# Mutating a nanobody against KorC

The target is the bacterial transcriptional repressor KorC.

Target sequence: MTNDANIRLECLKPAERWAQPSGEEVREVLRLAGLTGGKAAKVLGLGPKGDRTIRRWVGEDTPIPYAAWALLCDYAGLGLIWKEV

Starting nanobody, numbered sequentially along the chain: QVQLVESGGGLVQPGGSLRLSCAASGFTFPIAPMAWFRQAPGKEREGVSWLSLNNGRTTYVDSVKDRFTISRHNANNTVYLQMNMLKPEDTAIYYCAATEIDRTSTTLRITDYWGQGTQVTVSS

Co-folded model of the target and the binder:
């Protein structure tokens, strides 16, 4: 049994109502999507060193951009957060 | 009662094929991904393939890319893993997993469920 994890619903809102996810929430979305840092970088179009960018978001060195987060949520099956009412 | 029932494992020669099935039932809340994991003797369990049930997106571990295909056939809650060009290194117990998403609170409650596993053996 994998550990239950939580993602705050405020992270799953349209951009104007969006709360910045924590590094742990980013890690959880990646896990649900089955994406390593390298694969996440590829699907986000981040280029050759994109896996470092992913690690920086998970480590909270830099905040994940809304669009990147939204696409990862789609891969994780959490819906299209930009359409949330 | 939540149930995940795998089937389709067995013994196969290198280069052969197998198709695994996983039937899911008994969930109260929507399932986001269904996935296959595997565990070889003495190794940690690893993710193999993921399918998002709401949009059909798929993801694979690199070692099985272009050899394995995860799919969902028609409207039932059954997912498949077609395994082609099997190698001895694919020998493992394969587990089906499903993730239930409960949105009734201020946080998503994310619960993973696992099947009992089905043995796949690729003998040289």
């Amino acid at each position: 049994m994998t550990n239950d994890a939580n993602i705050r619903l405020e992270c799953l809102k349209p951009a104007e109502r969006w709360a910045q996810p924590s590094g742990e929430e980013v890690r959880e979305v990646l896990r649900l999507a089955g994406l390593t840092g390298g694969k996440a970088a590829k699907v986000l179009g981040l280029g050759p060193k994109g896996d470092r960018t992913i690690r920086r978001w998970v480590g909270e060195d830099t905040p994940i951009p809304y669009a990147a987060w939204a696409l990862l949520c789609d891969y994780a099956g959490l819906g299209l957060i930009w359409k949330e009412v | 009662q939540v149930q995940l029932v795998e089937s389709g494992g067995g013994l196969v020669q290198p280069g052969g094929s197998l198709r695994l099935s996983c039937a899911a039932s008994g969930f109260t809340f929507p399932i986001a991904p269904m996935a296959w994991f595997r565990q070889a003797p003495g190794k940690e369990r690893e993710g193999v393939s993921w399918l998002s049930l709401n949009n059909g997106r798929t993801t694979y571990v690199d070692s099985v890319k272009d050899r394995f295909t995860i799919s969902r056939h028609n409207a039932n809650n059954t997912v498949y893993l077609q395994m082609n060009m099997l190698k001895p290194e694919d020998t493992a117990i394969y587990y089906c997993a499903a993730t239930e998403i409960d949105r009734t609170s201020t946080t998503l409650r994310i619960t993973d469920y696992w099947g009992q596993g089905t043995q796949v053996t690729v003998s040289s």

All structures and outcomes here are computed predictions, and none has been confirmed by experiment.

## Step 1: Arg57→Met + Arg109→Asp

Binder Arg57, in CDR2, forms a salt bridge with target Asp74 and a hydrogen bond with Tyr75. In CDR3, Arg109 only grazes target Ala5 and Asn6.

The double mutant is predicted to bind more weakly, so the starting design remains the parent. The pose shifts: Met57 meets target Leu35, Lys39 and Val43, while contacts with Gly77 are lost. The missing salt bridge is a likely cause, though the mutations are not separated.

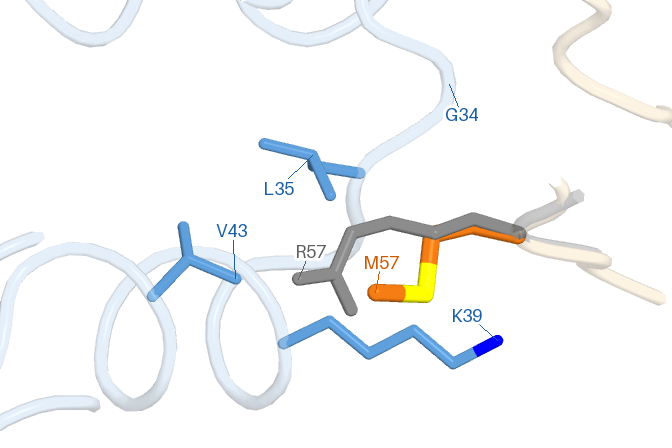
Arg57→Met near target Leu35, Lys39 and Val43, with the parent overlaid on the new pose (old side chain gray, new orange, target blue). Here and below, any dashes link polar atoms that lie close in one sampled model; the text goes by what most predictions agree on, which may be fewer bonds.

## Step 2: Pro33→Ile

Pro33, in CDR1, scarcely reaches target Leu32 and Ala76. With isoleucine the modelled interaction gets stronger, and this design becomes the parent. Ile33 rests against target Ala76, probably filling a small hydrophobic gap.

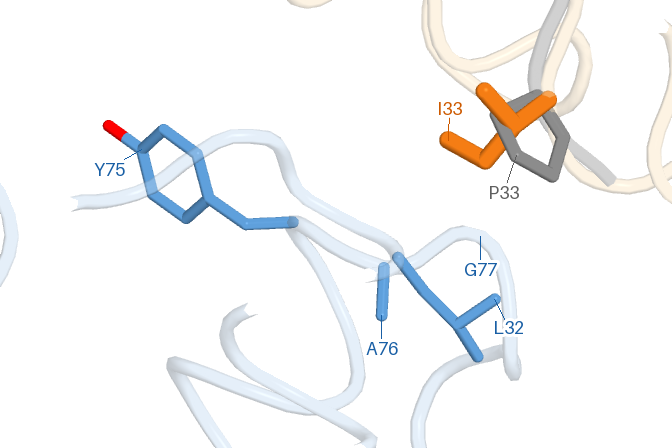
Pro33→Ile beside target Leu32 and Ala76.

## Step 3: Thr99→Ile

Thr99, in CDR3, lies against target Leu32. The mutant is predicted to bind more weakly and is dropped. Ile99 keeps that contact, and hydrogen bonds appear elsewhere in CDR3, so the contacts do not explain the loss.

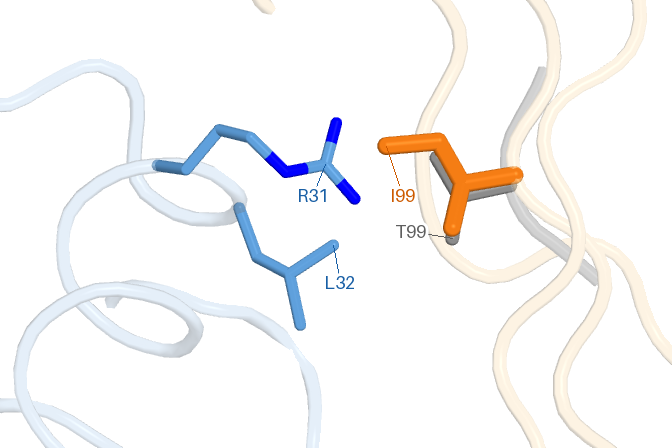
Thr99→Ile beside target Arg31 and Leu32.

## Step 4: Thr106→Glu + Asp112→Thr

In CDR3, Thr106 shares a backbone hydrogen bond with target Leu9, and Asp112 forms a salt bridge with target Arg31.

The modelled interaction gets weaker, and the parent stays. Glu106 only brushes target Leu9, while Thr112 trades the salt bridge for a backbone bond to target Asn3. Either loss could outweigh the new contacts along KorC's N-terminus.

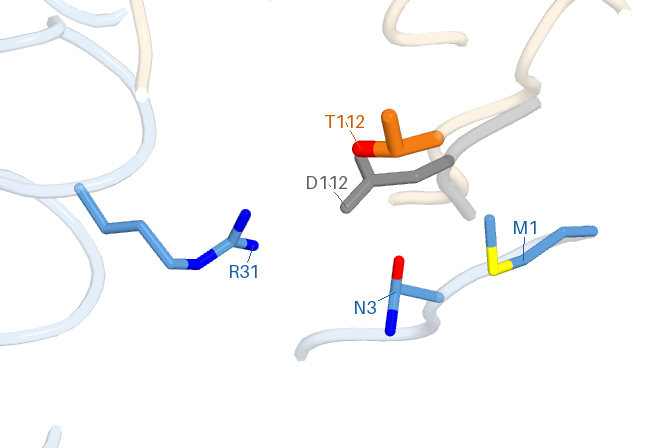
Asp112→Thr near target Asn3 and Arg31.

## Step 5: Ser105→Thr + Thr106→Glu

Both CDR3 residues sit by target Leu9: Ser105 grazes it, and Thr106 bonds to its backbone.

This pair is predicted to bind more tightly and is carried forward. Both contacts persist, while binder Thr107 loses touch with target Arg8, leaving the gain unexplained. Glu106 is tolerated here, which casts suspicion on Asp112→Thr in step 4.

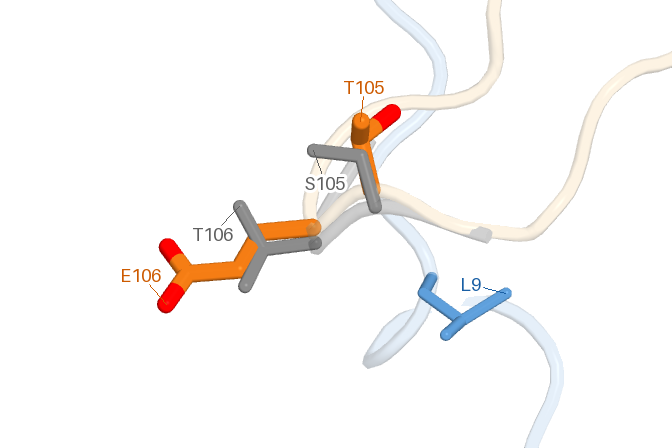
Ser105→Thr + Thr106→Glu beside target Leu9.

## Step 6: Ser52→Lys

Ser52, in CDR2, makes glancing contact with target Asp74, Tyr75 and Gly77. With lysine the modelled interaction gets much weaker, and the mutation is discarded. The binder can no longer be placed reliably. Lysine is probably too long for this space, despite the nearby acid.

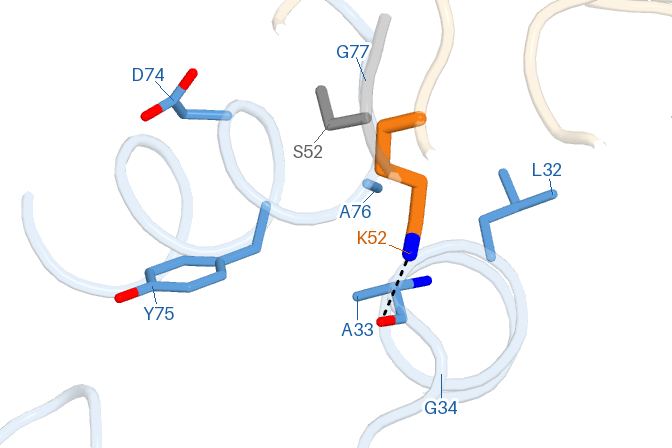
Ser52→Lys near target Asp74, Tyr75 and Gly77.

## Step 7: Thr99→Ile

In the current parent, Thr99 only just reaches target Leu32. The mutant is predicted to bind far more weakly and is set aside. Ile99 presses against that leucine, but binder Arg57 loses its close fit with target Asp74, and binder Thr59 its bond to target Ala33. The extra bulk may disturb how the binder sits.

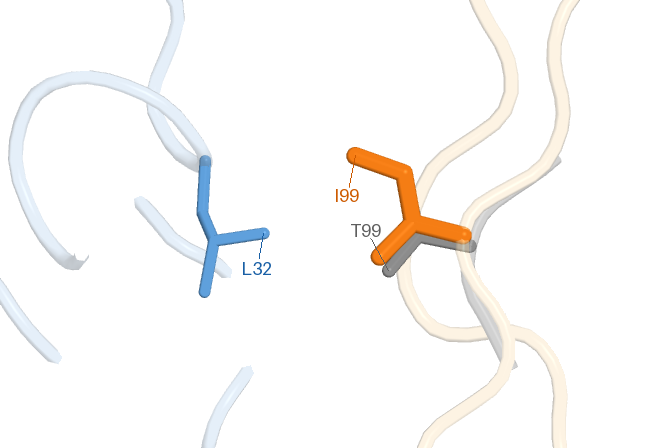
Thr99→Ile beside target Leu32.

## Step 8: Ser52→Lys + Asp112→Thr

Binder Ser52 skims target Asp74, Tyr75 and Gly77, while binder Asp112 pairs with target Arg31. The modelled interaction gets far weaker, with no dependable pose, and neither mutation is kept. Lys52 alone has a similar effect, so this says little about Thr112.

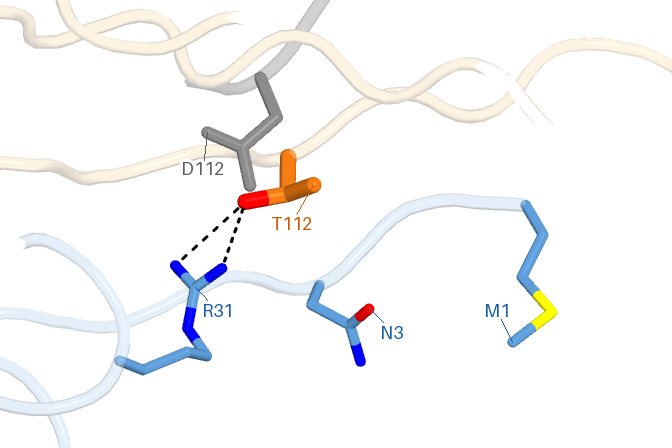
Asp112→Thr with target Met1, Asn3 and Arg31.

## Step 9: Phe29→Ser + Asp112→Thr

Phe29, in CDR1, has no lasting contact with KorC, whereas binder Asp112 holds the salt bridge to target Arg31.

The pair is predicted to bind much more weakly, leaving the parent unchanged. Thr112 again gives up the bridge for a backbone bond to target Asn3, and other CDR2 and CDR3 contacts disappear. Removing Phe29 may add to the damage, since an aromatic residue here often supports the shape of CDR1.

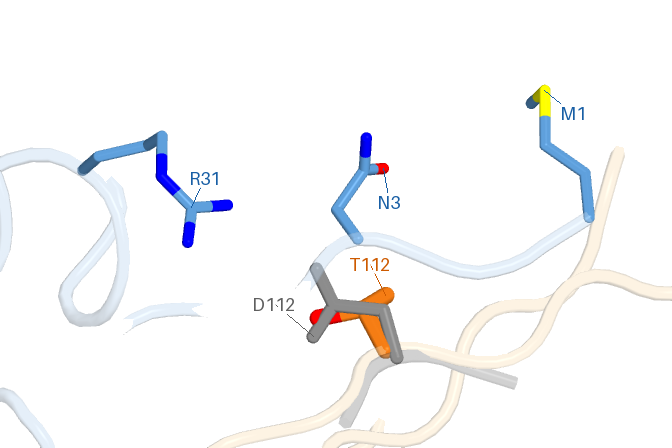
Asp112→Thr beside target Asn3 and Arg31.

## Step 10: Arg103→Trp

Arg103, in CDR3, hydrogen-bonds to the backbone of target Leu78. The modelled interaction gets weaker with tryptophan, so arginine stays. Trp103 lies against target Leu9, Leu12 and Leu78, but this hydrophobic contact apparently cannot replace the hydrogen bond.

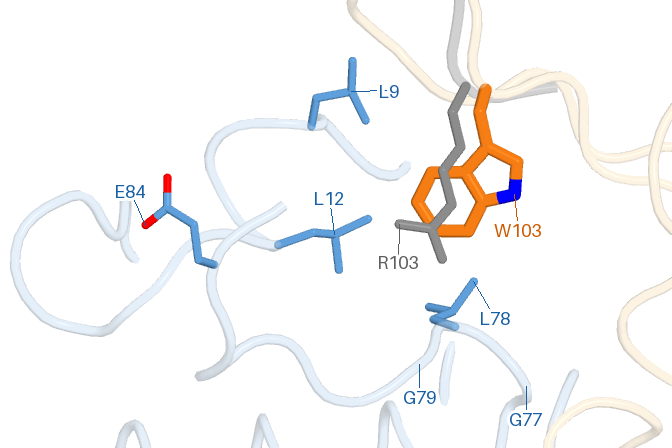
Arg103→Trp among target Leu9, Leu12 and Leu78.

## Step 11: Ala32→Leu

Ala32, in CDR1, sits against target Gly77. The mutant is predicted to bind far more weakly and is not kept. The new leucine touches both Gly77 and KorC's own Leu32, but binder Ile33 parts from target Ala76, and binder Trp50 from target Ala33. The larger side chain seems to wedge its neighbours away.

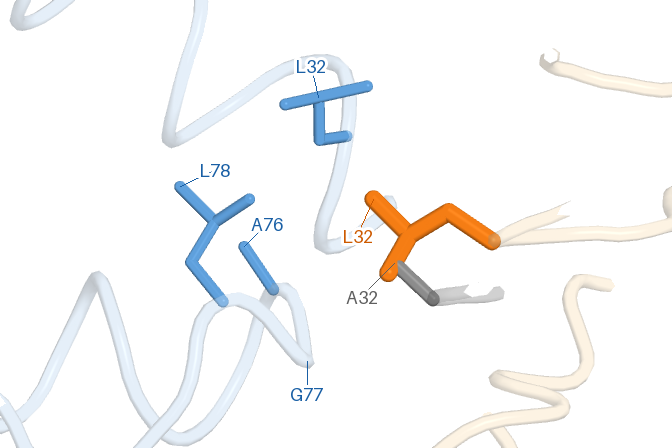
Binder Ala32→Leu near target Leu32, Ala76 and Gly77.

## Step 12: Ile101→Pro + Arg103→His

Both CDR3 residues engage target Leu78, Ile101 through nonpolar contact and Arg103 through a hydrogen bond to its backbone.

The modelled interaction gets much weaker, and the parent stands. No reliable pose emerges. Proline may distort the loop, and histidine may be too short for the bond, but their effects cannot be separated.

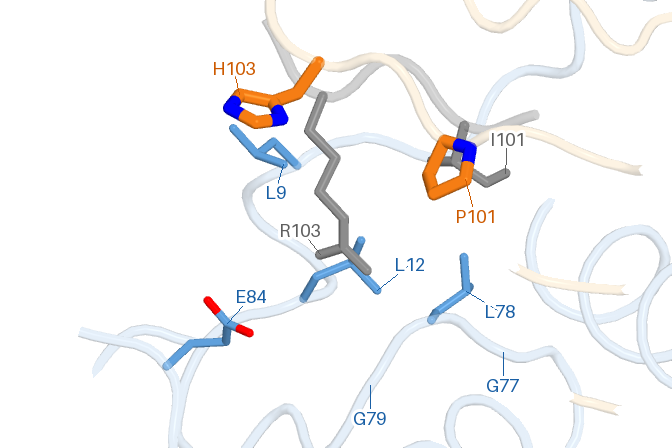
Ile101→Pro + Arg103→His, overlaid on the parent's pose, near target Leu9, Leu12 and Leu78.

## Step 13: Ile110→Val

Ile110, in CDR3, nestles among target Ala5, Ile7, Glu28 and Leu32. With valine the design is predicted to bind more weakly, so isoleucine remains. Val110 retains only the Leu32 contact, suggesting that it underfills this hollow.

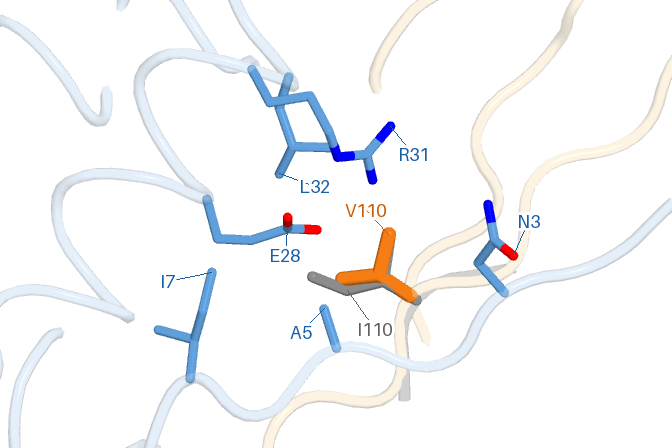
Ile110→Val among target Ala5, Ile7, Glu28 and Leu32.

## Step 14: Arg57→Asp

Binder Arg57 lies along target Tyr75 and forms the salt bridge with Asp74. On reversing its charge, the modelled interaction gets far weaker, and the mutation is dropped. The pose becomes uncertain, plausibly because aspartate repels target Asp74. Together with step 1, this argues for a positive charge here.

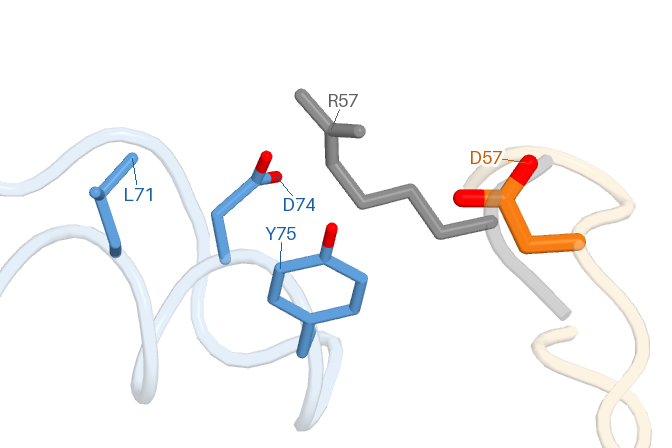
Arg57→Asp near target Asp74 and Tyr75.

## Step 15: Asn54→Phe + Thr58→Lys

In CDR2, Asn54 rests on target Gly77 and Thr58 brushes target Tyr75. The double mutant is predicted to bind much more weakly and is discarded. It has no trustworthy pose to inspect. Phenylalanine may crowd the target backbone, though the lysine could also be responsible.

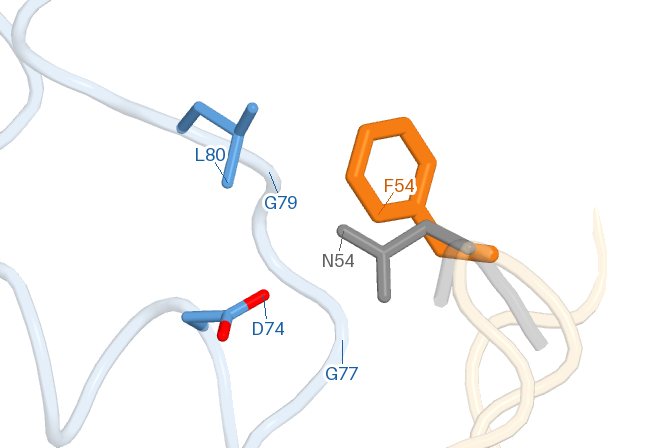
Asn54→Phe near target Asp74, Gly77 and Leu80.

## Step 16: Ile33→Trp

Binder Ile33, introduced in step 2, contacts target Ala76. The modelled interaction gets far weaker with tryptophan, and isoleucine stays. The binder finds no convincing placement, suggesting that a gap suited to isoleucine cannot hold an indole ring.

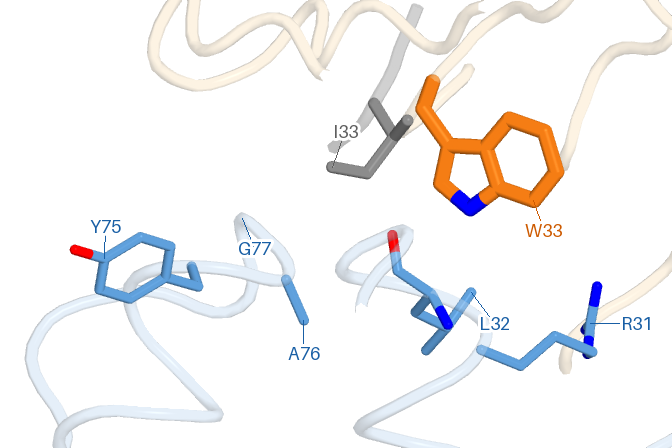
Ile33→Trp near target Leu32, Tyr75 and Ala76.

## Step 17: Ile110→Val + Asp112→Gln

Binder Ile110 contacts target Ala5, Ile7, Glu28 and Leu32, and binder Asp112 pairs with target Arg31.

This combination is predicted to bind far more weakly and is set aside. Val110 holds target Ala5 and Leu32 but loses Ile7 and Glu28, while Gln112 reduces the salt bridge to a hydrogen bond. Valine alone costs less in step 13, so the negative charge at binder position 112 probably matters.

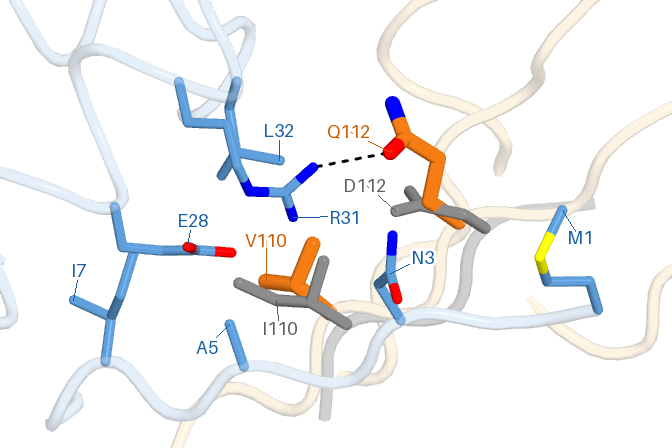
Ile110→Val + Asp112→Gln near target Ala5, Arg31 and Leu32.

## Step 18: Asn55→Met

Asn55, in CDR2, hydrogen-bonds to target Asp74. With methionine the modelled interaction gets stronger, making this design the parent. Met55 gives up that bond and settles against target Leu80. The hydrophobic contact is probably worth more, especially as binder Arg57 still partners the aspartate.

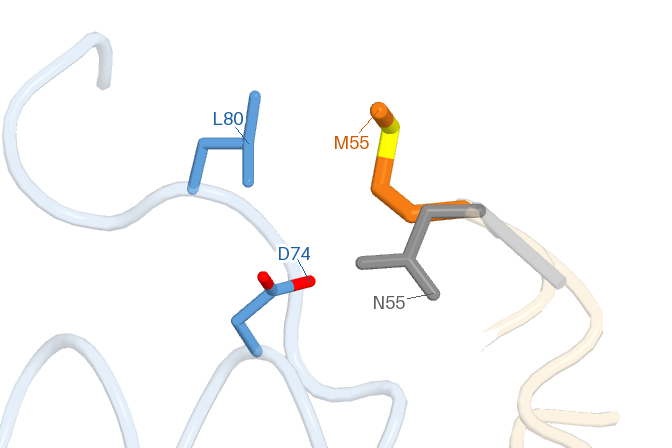
Asn55→Met beside target Asp74 and Leu80.

## Step 19: Thr59→Leu

Thr59, in CDR2, hydrogen-bonds to the backbone of target Ala33 and touches Gly34 and Leu35. The mutant is predicted to bind more weakly, so threonine is retained. Leu59 contacts target Leu35 and Tyr75 but has no hydroxyl for the bond, which likely accounts for the loss.

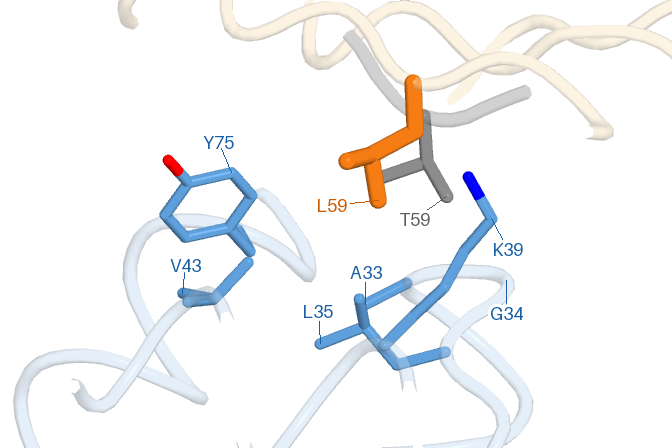
Thr59→Leu near target Ala33, Leu35 and Tyr75.

## The resulting design

The best design is that of step 18, carrying Pro33→Ile + Asn55→Met + Ser105→Thr + Thr106→Glu. It is predicted to bind far more tightly than the starting nanobody, with a confidently modelled interface.

Final sequence: QVQLVESGGGLVQPGGSLRLSCAASGFTFPIAIMAWFRQAPGKEREGVSWLSLNMGRTTYVDSVKDRFTISRHNANNTVYLQMNMLKPEDTAIYYCAATEIDRTTETLRITDYWGQGTQVTVSS

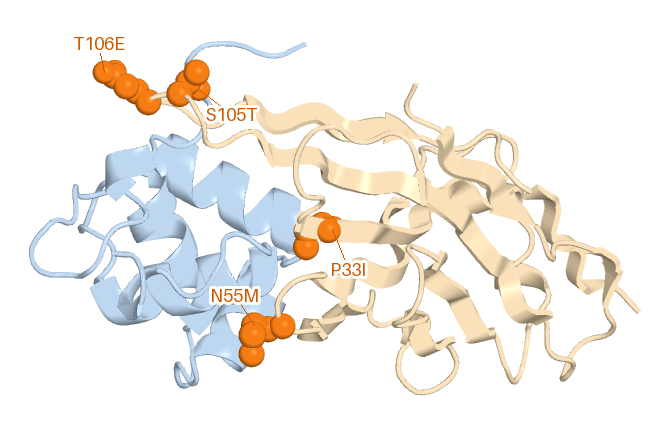
The final complex, with KorC pale blue, the binder pale orange and the mutated side chains as orange spheres.

## What KorC wants from a binder

The predictions favor two charged anchors: binder Arg57 against target Asp74, and binder Asp112 against target Arg31. They also favor side chains that hydrogen-bond to KorC's backbone, as Thr59 does at target Ala33 and Arg103 at target Leu78. The CDR3 backbone at positions 106 and 108 pairs with target Leu9 and Ile7.

Hydrophobic residues do best in the models when sized to the site: Ile33 at target Ala76, Met55 at target Leu80, and Ile110 at target Leu32. Binder Trp50 and Leu108 also supply nonpolar contacts, though neither is varied here.

The predictions argue against removing either anchor's charge, shortening Ile110, or trading the hydrogen bonds of Thr59 and Arg103 for hydrophobic bulk. They favor keeping binder positions 32, 52 and 99 small, and avoiding a large aromatic ring at position 33.